The binder covers a largely hydrophobic patch on a phosphotyrosine protein phosphatase I domain-containing protein from Alphaproteobacteria. Two helical stretches and their neighboring loops form this surface, with an aspartate and an arginine providing charge. The binder is a nanobody, numbered sequentially along its chain rather than by an antibody scheme. All structures and binding outcomes here are computed predictions, not measurements.

Target: MRILFVCGRARARSPTAEQIFARLPGIETASAGVSPDADEPVDADHLTWAEIVVVMERAHRRKLMRRFGAALRGTRLVCLDIPDVHDFMAPALVALLDARAGRFLPR

Starting nanobody: QLQLVESGGGLVQAGGSLRLSCTASGSTYAMGWFRQGPGKEREFVAVIVLESGNKYYVDSVKGRFTISRDNAKNTLYLQMNSLKSEDTAVYYCAATKSLDDPPDYWGKGTRVTVSS

Predicted structure:
């Protein structure tokens, strides 16, 4: 299963999720950002690669749908509701991602 | 305020082992270890989420370091085996109290020096 994690600038939330879930059997992860100045800006290739797209905020989902609606047709899109207040791999961020993983991970 | 006190740092030869400890003054939801080497930015080492028991490691320490927790003593451990000179750093304990309390708390650090 290929999972794309998306936040604003791809510096903390989505790279943390990419790192902590990449270790699961049968899971491939990537991270990207919706902001033009993101370290890894999201593009159509990311969205075509992904079987599931996981965003951190509802605003990220809205930006993706506005810019890439056709490429997202048929793609599962999940929001974790994790605000932009955490550093990369911070214990609070890891704990939130761990607690909300059931929203997107297979049983 | 949550207080975190690290111990167990020291000087060790490459290939050796050390165990770091971090005692918390109160309840925690997740705890972890970070490190800052000379001239480097602070980096993630390992985190444990206490409810799930899930453990996460940076790739460079996988198979060599083990994070664990003694709930009765409210103490976090980092067992460091097969130490390399690249592991030389100040090691910091970090924790969050709950999912609803976003600040992470940090200890003052304990120094680990790996000599060749």

At the start, binder A30, F34, A94 and D104 gather around target P91, while binder S52, N54 and Y56 hydrogen-bond to target D98. Each candidate adds mutations to the parent, the best binder so far.

## Candidate 1

With Y56->R/T96->W, the binder's predicted hold on the target loosens sharply. In the parent, Y56 lies against target I20 and V94 and bonds to D98, while binder T96 touches target A92. The candidate has no reliable pose, so lost tyrosine contacts and crowding by tryptophan are only possible explanations.

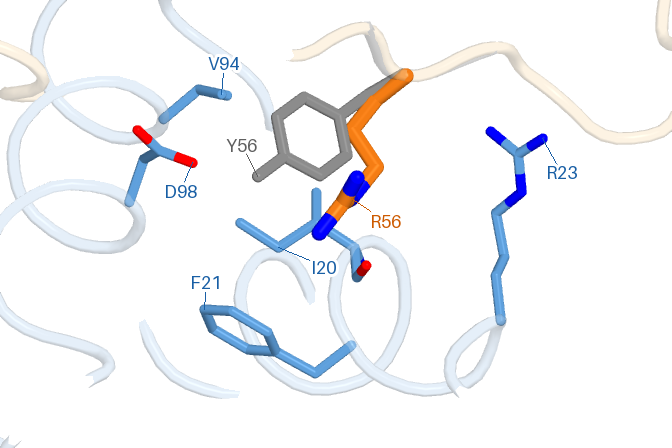
Y56->R overlaid on the parent's pose near target I20, V94 and D98, with the old side chain gray, the new one orange and target residues blue. These views use one predicted model apiece and draw its polar contacts as dashes; a bond that most other predictions lack is treated as absent in the text.

## Candidate 2

Y29->A/T96->N renders the binder stickier toward the target in the prediction. Alanine gives up the tyrosine's contact with target A95, while asparagine keeps target A92 and also reaches P91. A closer fit there may explain the gain, though this pair alone cannot separate the mutations. Both carry forward into the new parent.

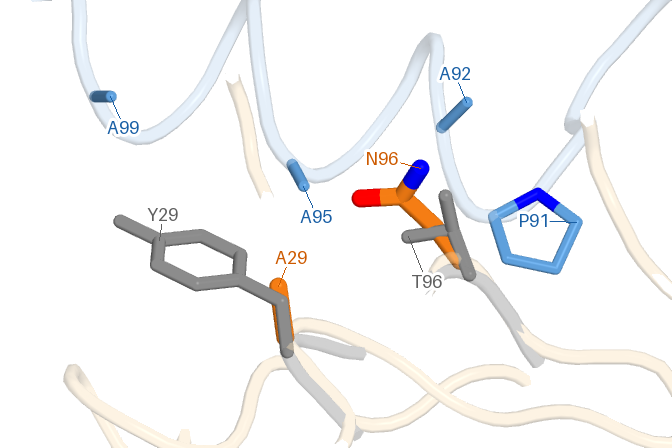
T96->N and Y29->A with target P91, A92, A95 and A99.

## Candidate 3

Per the model, binding after L99->I/D104->L stays about level with the parent, which is kept. Isoleucine covers target A95 and L96 as leucine does. Binder L104 still touches target P91 but loses the aspartate's packing and backbone hydrogen bond at A92. Packing shifts elsewhere, including a new contact from binder V47 to target P91, may compensate.

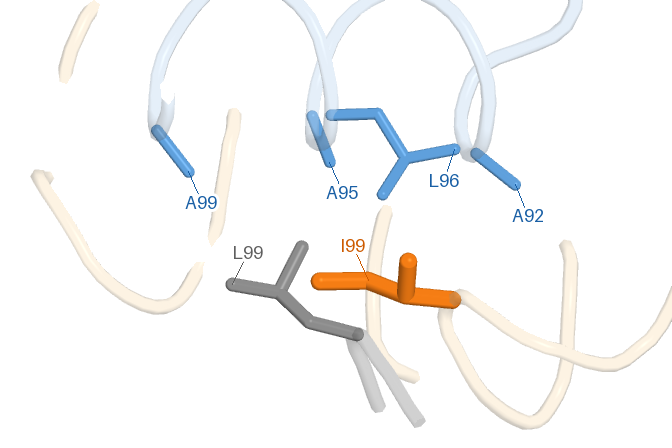
L99->I beside target A95, L96 and A99.

## Candidate 4

With A30->F/N96->Q, the modelled hold becomes far looser. Both original side chains sit against target P91, and both replacements are larger. The space around that rigid ring may be too tight for them, but no dependable pose emerges to show it.

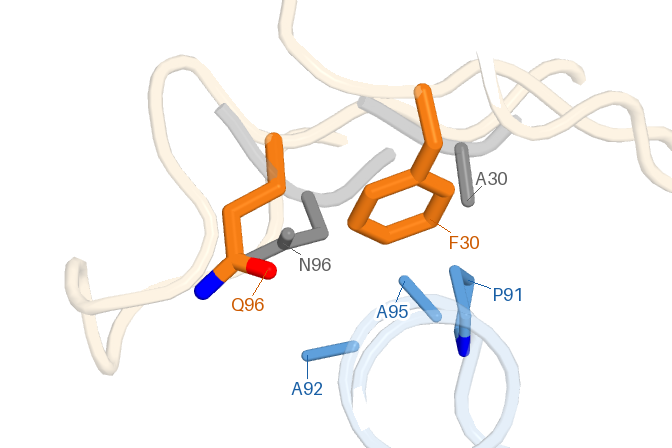
N96->Q and A30->F around target P91, A92 and A95.

## Candidate 5

V49->T/N96->S leaves the binder's predicted stickiness about the same, and the parent stays. Threonine, similar to valine in shape, trades packing against target V94 and D98 for a hydrogen bond to D98. Serine still touches target P91 and A92, suggesting that another small polar residue can serve at binder position 96.

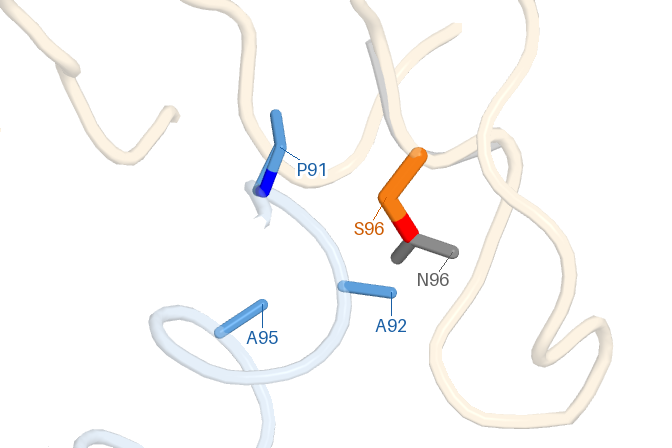
N96->S next to target P91, A92 and A95.

## Candidate 6

Computed binding after A29->Y/K55->M moves neither clearly up nor down, so neither mutation is kept. The restored tyrosine meets target A95 again, while methionine loses the lysine's faint contact with target R23. Since tyrosine returns at little apparent cost, the earlier gain more likely comes from T96->N.

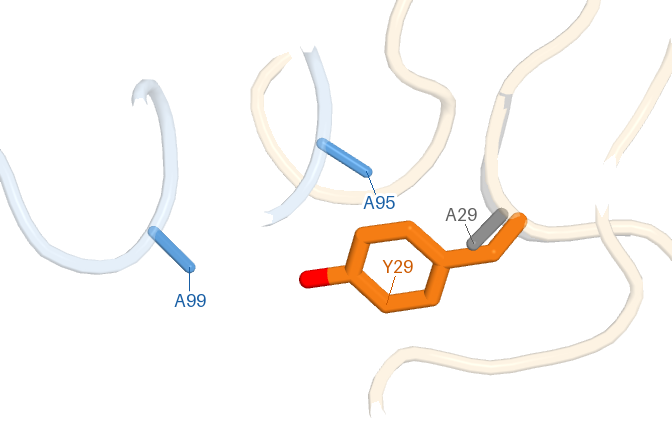
A29->Y beside target A95 and A99.

## Candidate 7

With S52->L/Y56->M, the predicted hold weakens greatly. Leucine finds target F21 and L24, and methionine lies against target Q19, I20 and R23. Neither can replace the original hydroxyl's hydrogen bond to target D98, and binder N54 loses its bond there too. Greasy contacts seem a poor exchange for satisfying that carboxylate.

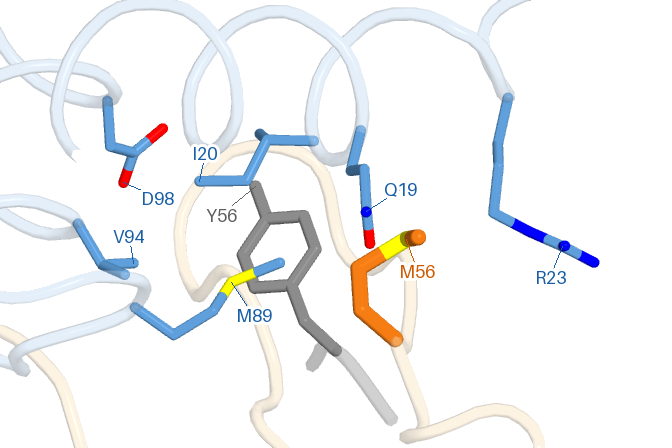
Y56->M among target Q19, I20, R23, V94 and D98.

## Candidate 8

A29->Y/L50->F makes the modelled binder about as sticky as the parent, which remains in place. Tyrosine again reaches target A95, while binder position 50 has no lasting contact as either leucine or phenylalanine. Covering A95 from binder position 29 appears optional.

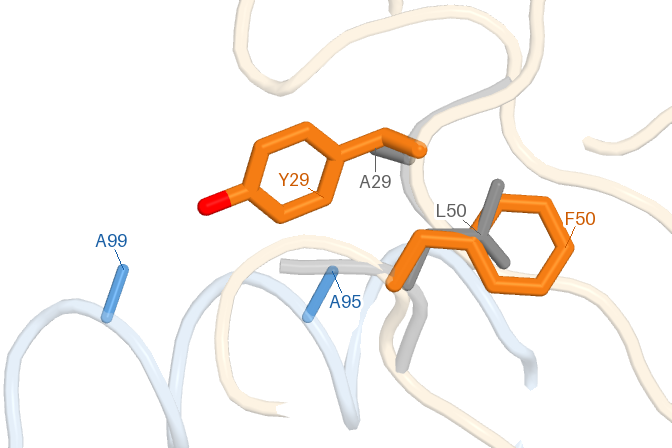
A29->Y and L50->F with target A95 and A99.

## Candidate 9

Per the model, binding after V49->R/L99->M falls far below the parent's. Binder V49 normally rests on target V94 and D98, and binder L99 on target A95 and L96. Arginine could in principle pair with D98, but may be too long for this spot. Without a trustworthy pose, neither mutation can be singled out.

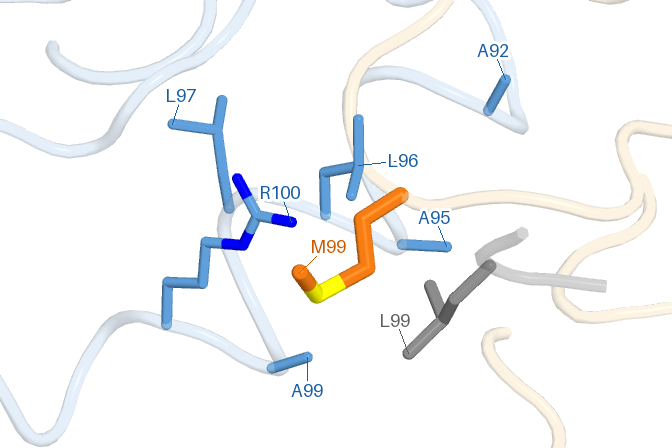
L99->M overlaid on the parent's pose near target A95, L96 and A99.

## Candidate 10

With S52->G/P102->E, the computed hold loosens. Glycine drops the serine's hydrogen bond to target D98, and binder N54 and Y56 lose theirs as well. Binder position 102 only grazes the target before and after. The loss around D98 plausibly outweighs a new bond from the backbone of binder Y57 to target Q19.

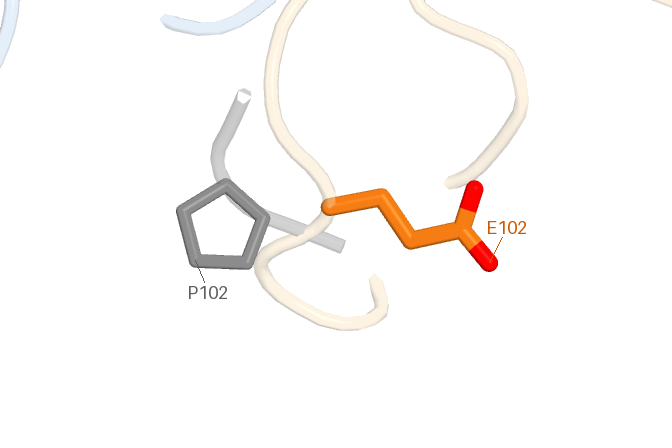
P102->E, with no target residue close enough to draw.

## Candidate 11

V49->L/Y56->L is predicted to render the binder much less sticky. Binder L49 keeps the valine's contacts with target V94 and D98. Binder L56 touches target I20, R23 and M89 but cannot hydrogen-bond to D98 as tyrosine does, and binder S52 and N54 also let go. Once more, the carboxylate seems to need polar partners.

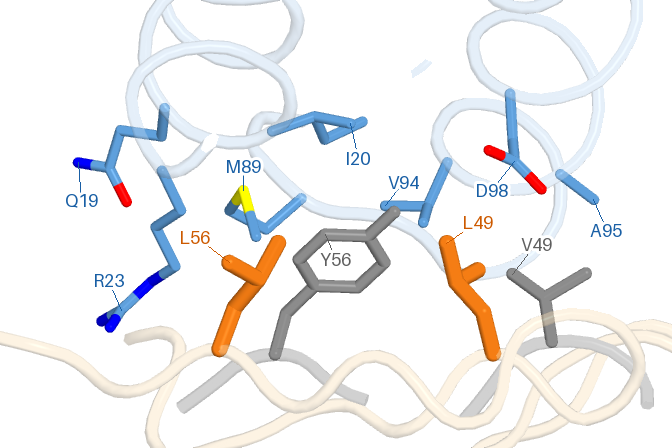
Y56->L and V49->L with target I20, R23, M89, V94 and D98.

## Candidate 12

Modelled binding after N54->S/N96->H moves downward. The shorter serine hardly reaches target D98, and binder Y56 also loses its bond to that residue. Histidine preserves the asparagine's contacts with target P91 and A92, so the thinner bonding at D98 is the more visible suspect, though added bulk may also matter.

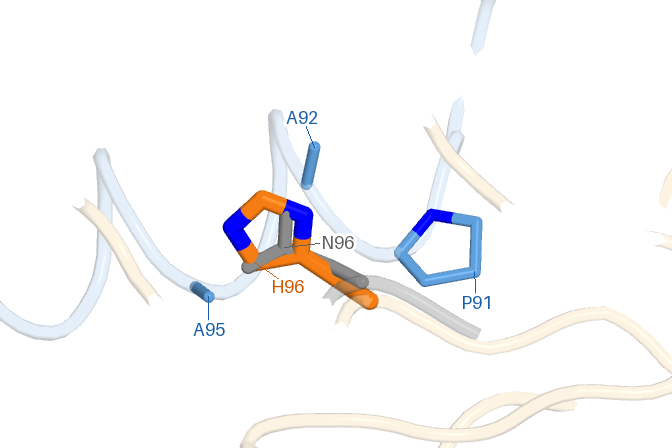
N96->H against target P91, A92 and A95.

## Candidate 13

With T28->S/Y56->N, the predicted hold tightens, making this the new parent. Asparagine gives up the tyrosine's contacts with target V94 and D98, but hydrogen-bonds to both the backbone and side chain of target Q19 and nestles against I20 and M89. The backbone of binder Y57 also bonds to Q19, while binder S52 and N54 keep D98 engaged. Binder position 28 makes no lasting contact either way, so the compact amide at 56 probably drives the gain.

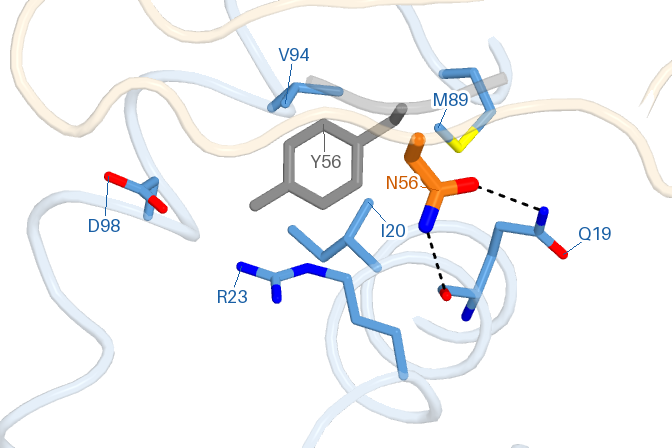
Y56->N among target Q19, I20, M89, V94 and D98.

## Candidate 14

K55->T/P103->E renders the binder stickier in the model, and both mutations carry forward. Direct contacts explain little: threonine loses a glancing touch on target R23, and glutamate gains one on target A92. Elsewhere, binder D59 forms a salt bridge with R23, and binder K62 settles against the same arginine. Removing a nearby positive charge may make R23 easier to approach.

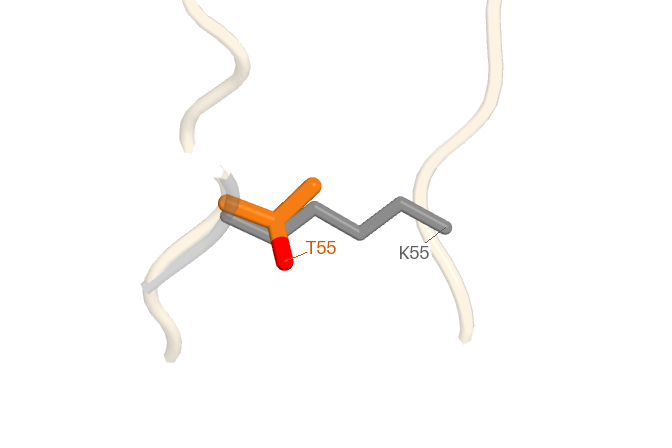
K55->T, with no target residue near enough to appear.

## Candidate 15

Per the model, binding after A30->P/V47->I drops steeply. In the parent, A30 touches target P91 and V47 touches target V94. Proline could distort the binder's backbone, and isoleucine could crowd a snug contact, but the pose is too uncertain to tell.

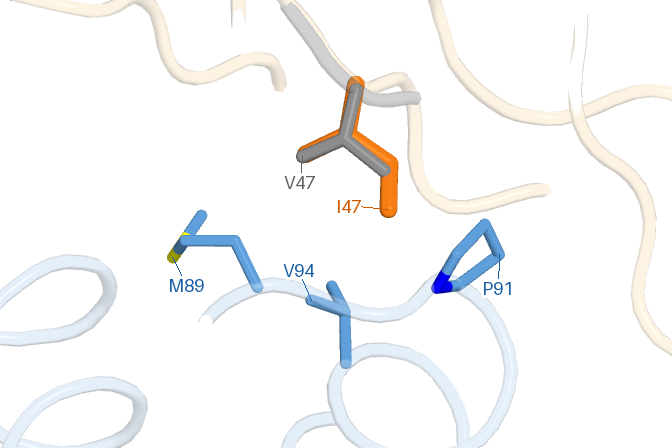
V47->I overlaid on the parent's pose near target M89, P91 and V94.

## Candidate 16

With A29->I/S52->R, the predicted hold is essentially unchanged, and the parent stays. Isoleucine rests on target A95, which alanine only brushes, and arginine turns the serine's hydrogen bond to target D98 into a salt bridge. Losses may offset this: binder N54 releases target D98, binder N56 leaves target M89, and binder D59 no longer pairs with target R23.

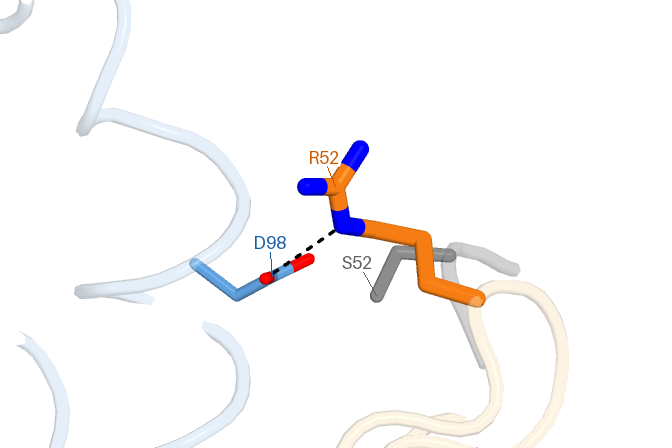
S52->R beside target D98.

## Candidate 17

V47->L/S52->F makes the modelled binder less sticky. Leucine extends the valine's contact with target V94 to M89 and P91, but phenylalanine finds no stable partner in place of the serine's bond to D98. Binder N54 and N56 also lose their hydrogen bonds to target D98 and Q19, respectively. The extra packing apparently cannot cover these polar losses.

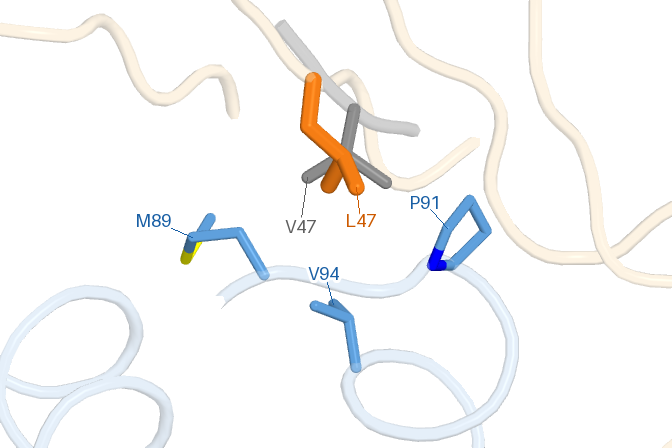
V47->L against target M89, P91 and V94.

## Candidate 18

Computed binding after A29->Y/N56->Y moves far downward. Binder Y29 regains target A95, a change tolerated earlier. Binder Y56 returns to target I20 and V94, surrendering the asparagine's bonds to Q19 without recovering its old bond to D98. That points to position 56 as the likely cause.

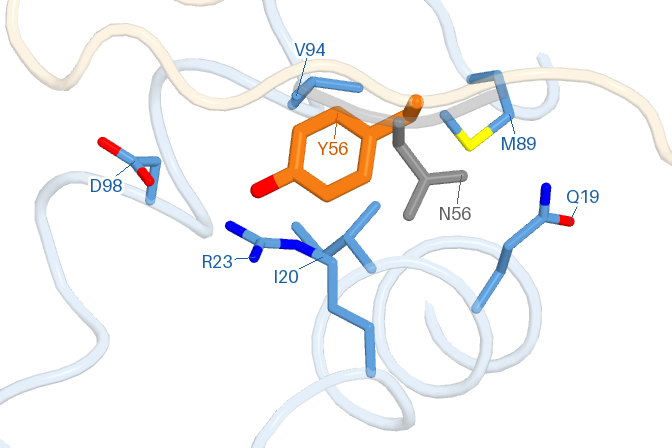
N56->Y among target Q19, I20, M89, V94 and D98.

## Candidate 19

With N54->D/N96->F, the expected hold loosens drastically. Aspartate puts a negative charge where asparagine donates a hydrogen bond to target D98, and phenylalanine brings a large ring to the contact with target P91 and A92. Repulsion and crowding are both plausible, though there is no convincing pose to confirm either.

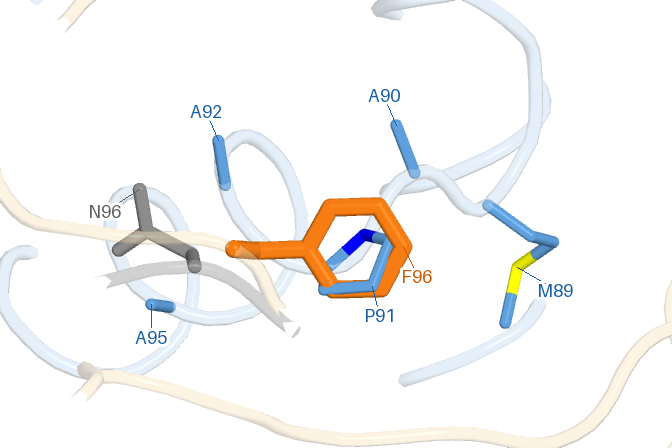
N96->F overlaid on the parent's pose near target P91, A92 and A95.

## The resulting design

The best design is candidate 14, carrying T28->S/Y29->A/K55->T/Y56->N/T96->N/P103->E. Its predicted binding is far better than the starting nanobody's, and its interface is modelled with confidence.

Final nanobody: QLQLVESGGGLVQAGGSLRLSCTASGSSAAMGWFRQGPGKEREFVAVIVLESGNTNYVDSVKGRFTISRDNAKNTLYLQMNSLKSEDTAVYYCAANKSLDDPEDYWGKGTRVTVSS

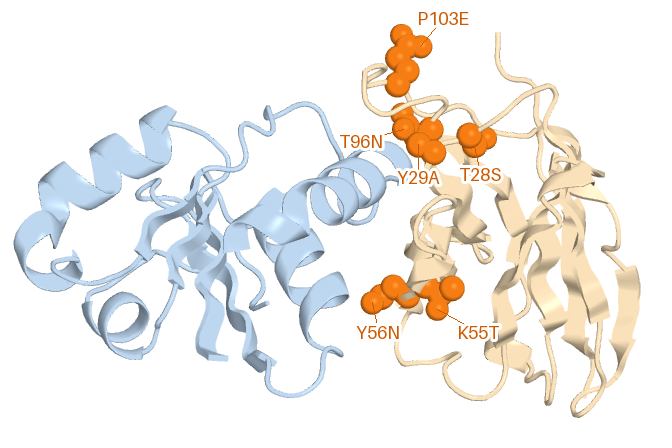
The whole final complex, with the target pale blue, the binder pale orange and side chains that differ from the start as orange spheres.

The predictions favor a close-fitting core around target P91, built from binder A30, F34, A94, N96 and D104. Binder F44 on target M89, binder V47 on target V94, and binder L99 on target A95, L96 and A99 extend the hydrophobic cover. At binder position 96, a small polar residue such as asparagine or serine fares best. Every candidate with something larger there loses ground, although each also carries another mutation.

Around that core, the predictions favor specific polar partners. Target D98 is best served by hydrogen-bond donors, with serine or arginine at binder position 52 and asparagine at 54. Asparagine at binder position 56 engages target Q19, and binder D59 pairs with target R23. Binder position 29 appears permissive.

The changes to avoid, as far as these paired mutations can show, are hydrophobic residues or glycine at binder position 52, serine or a negative charge at 54, larger replacements for asparagine at 56, and bulk or proline at 30. In these models, added packing does not make up for stripping the hydrogen bonds from target D98 or Q19.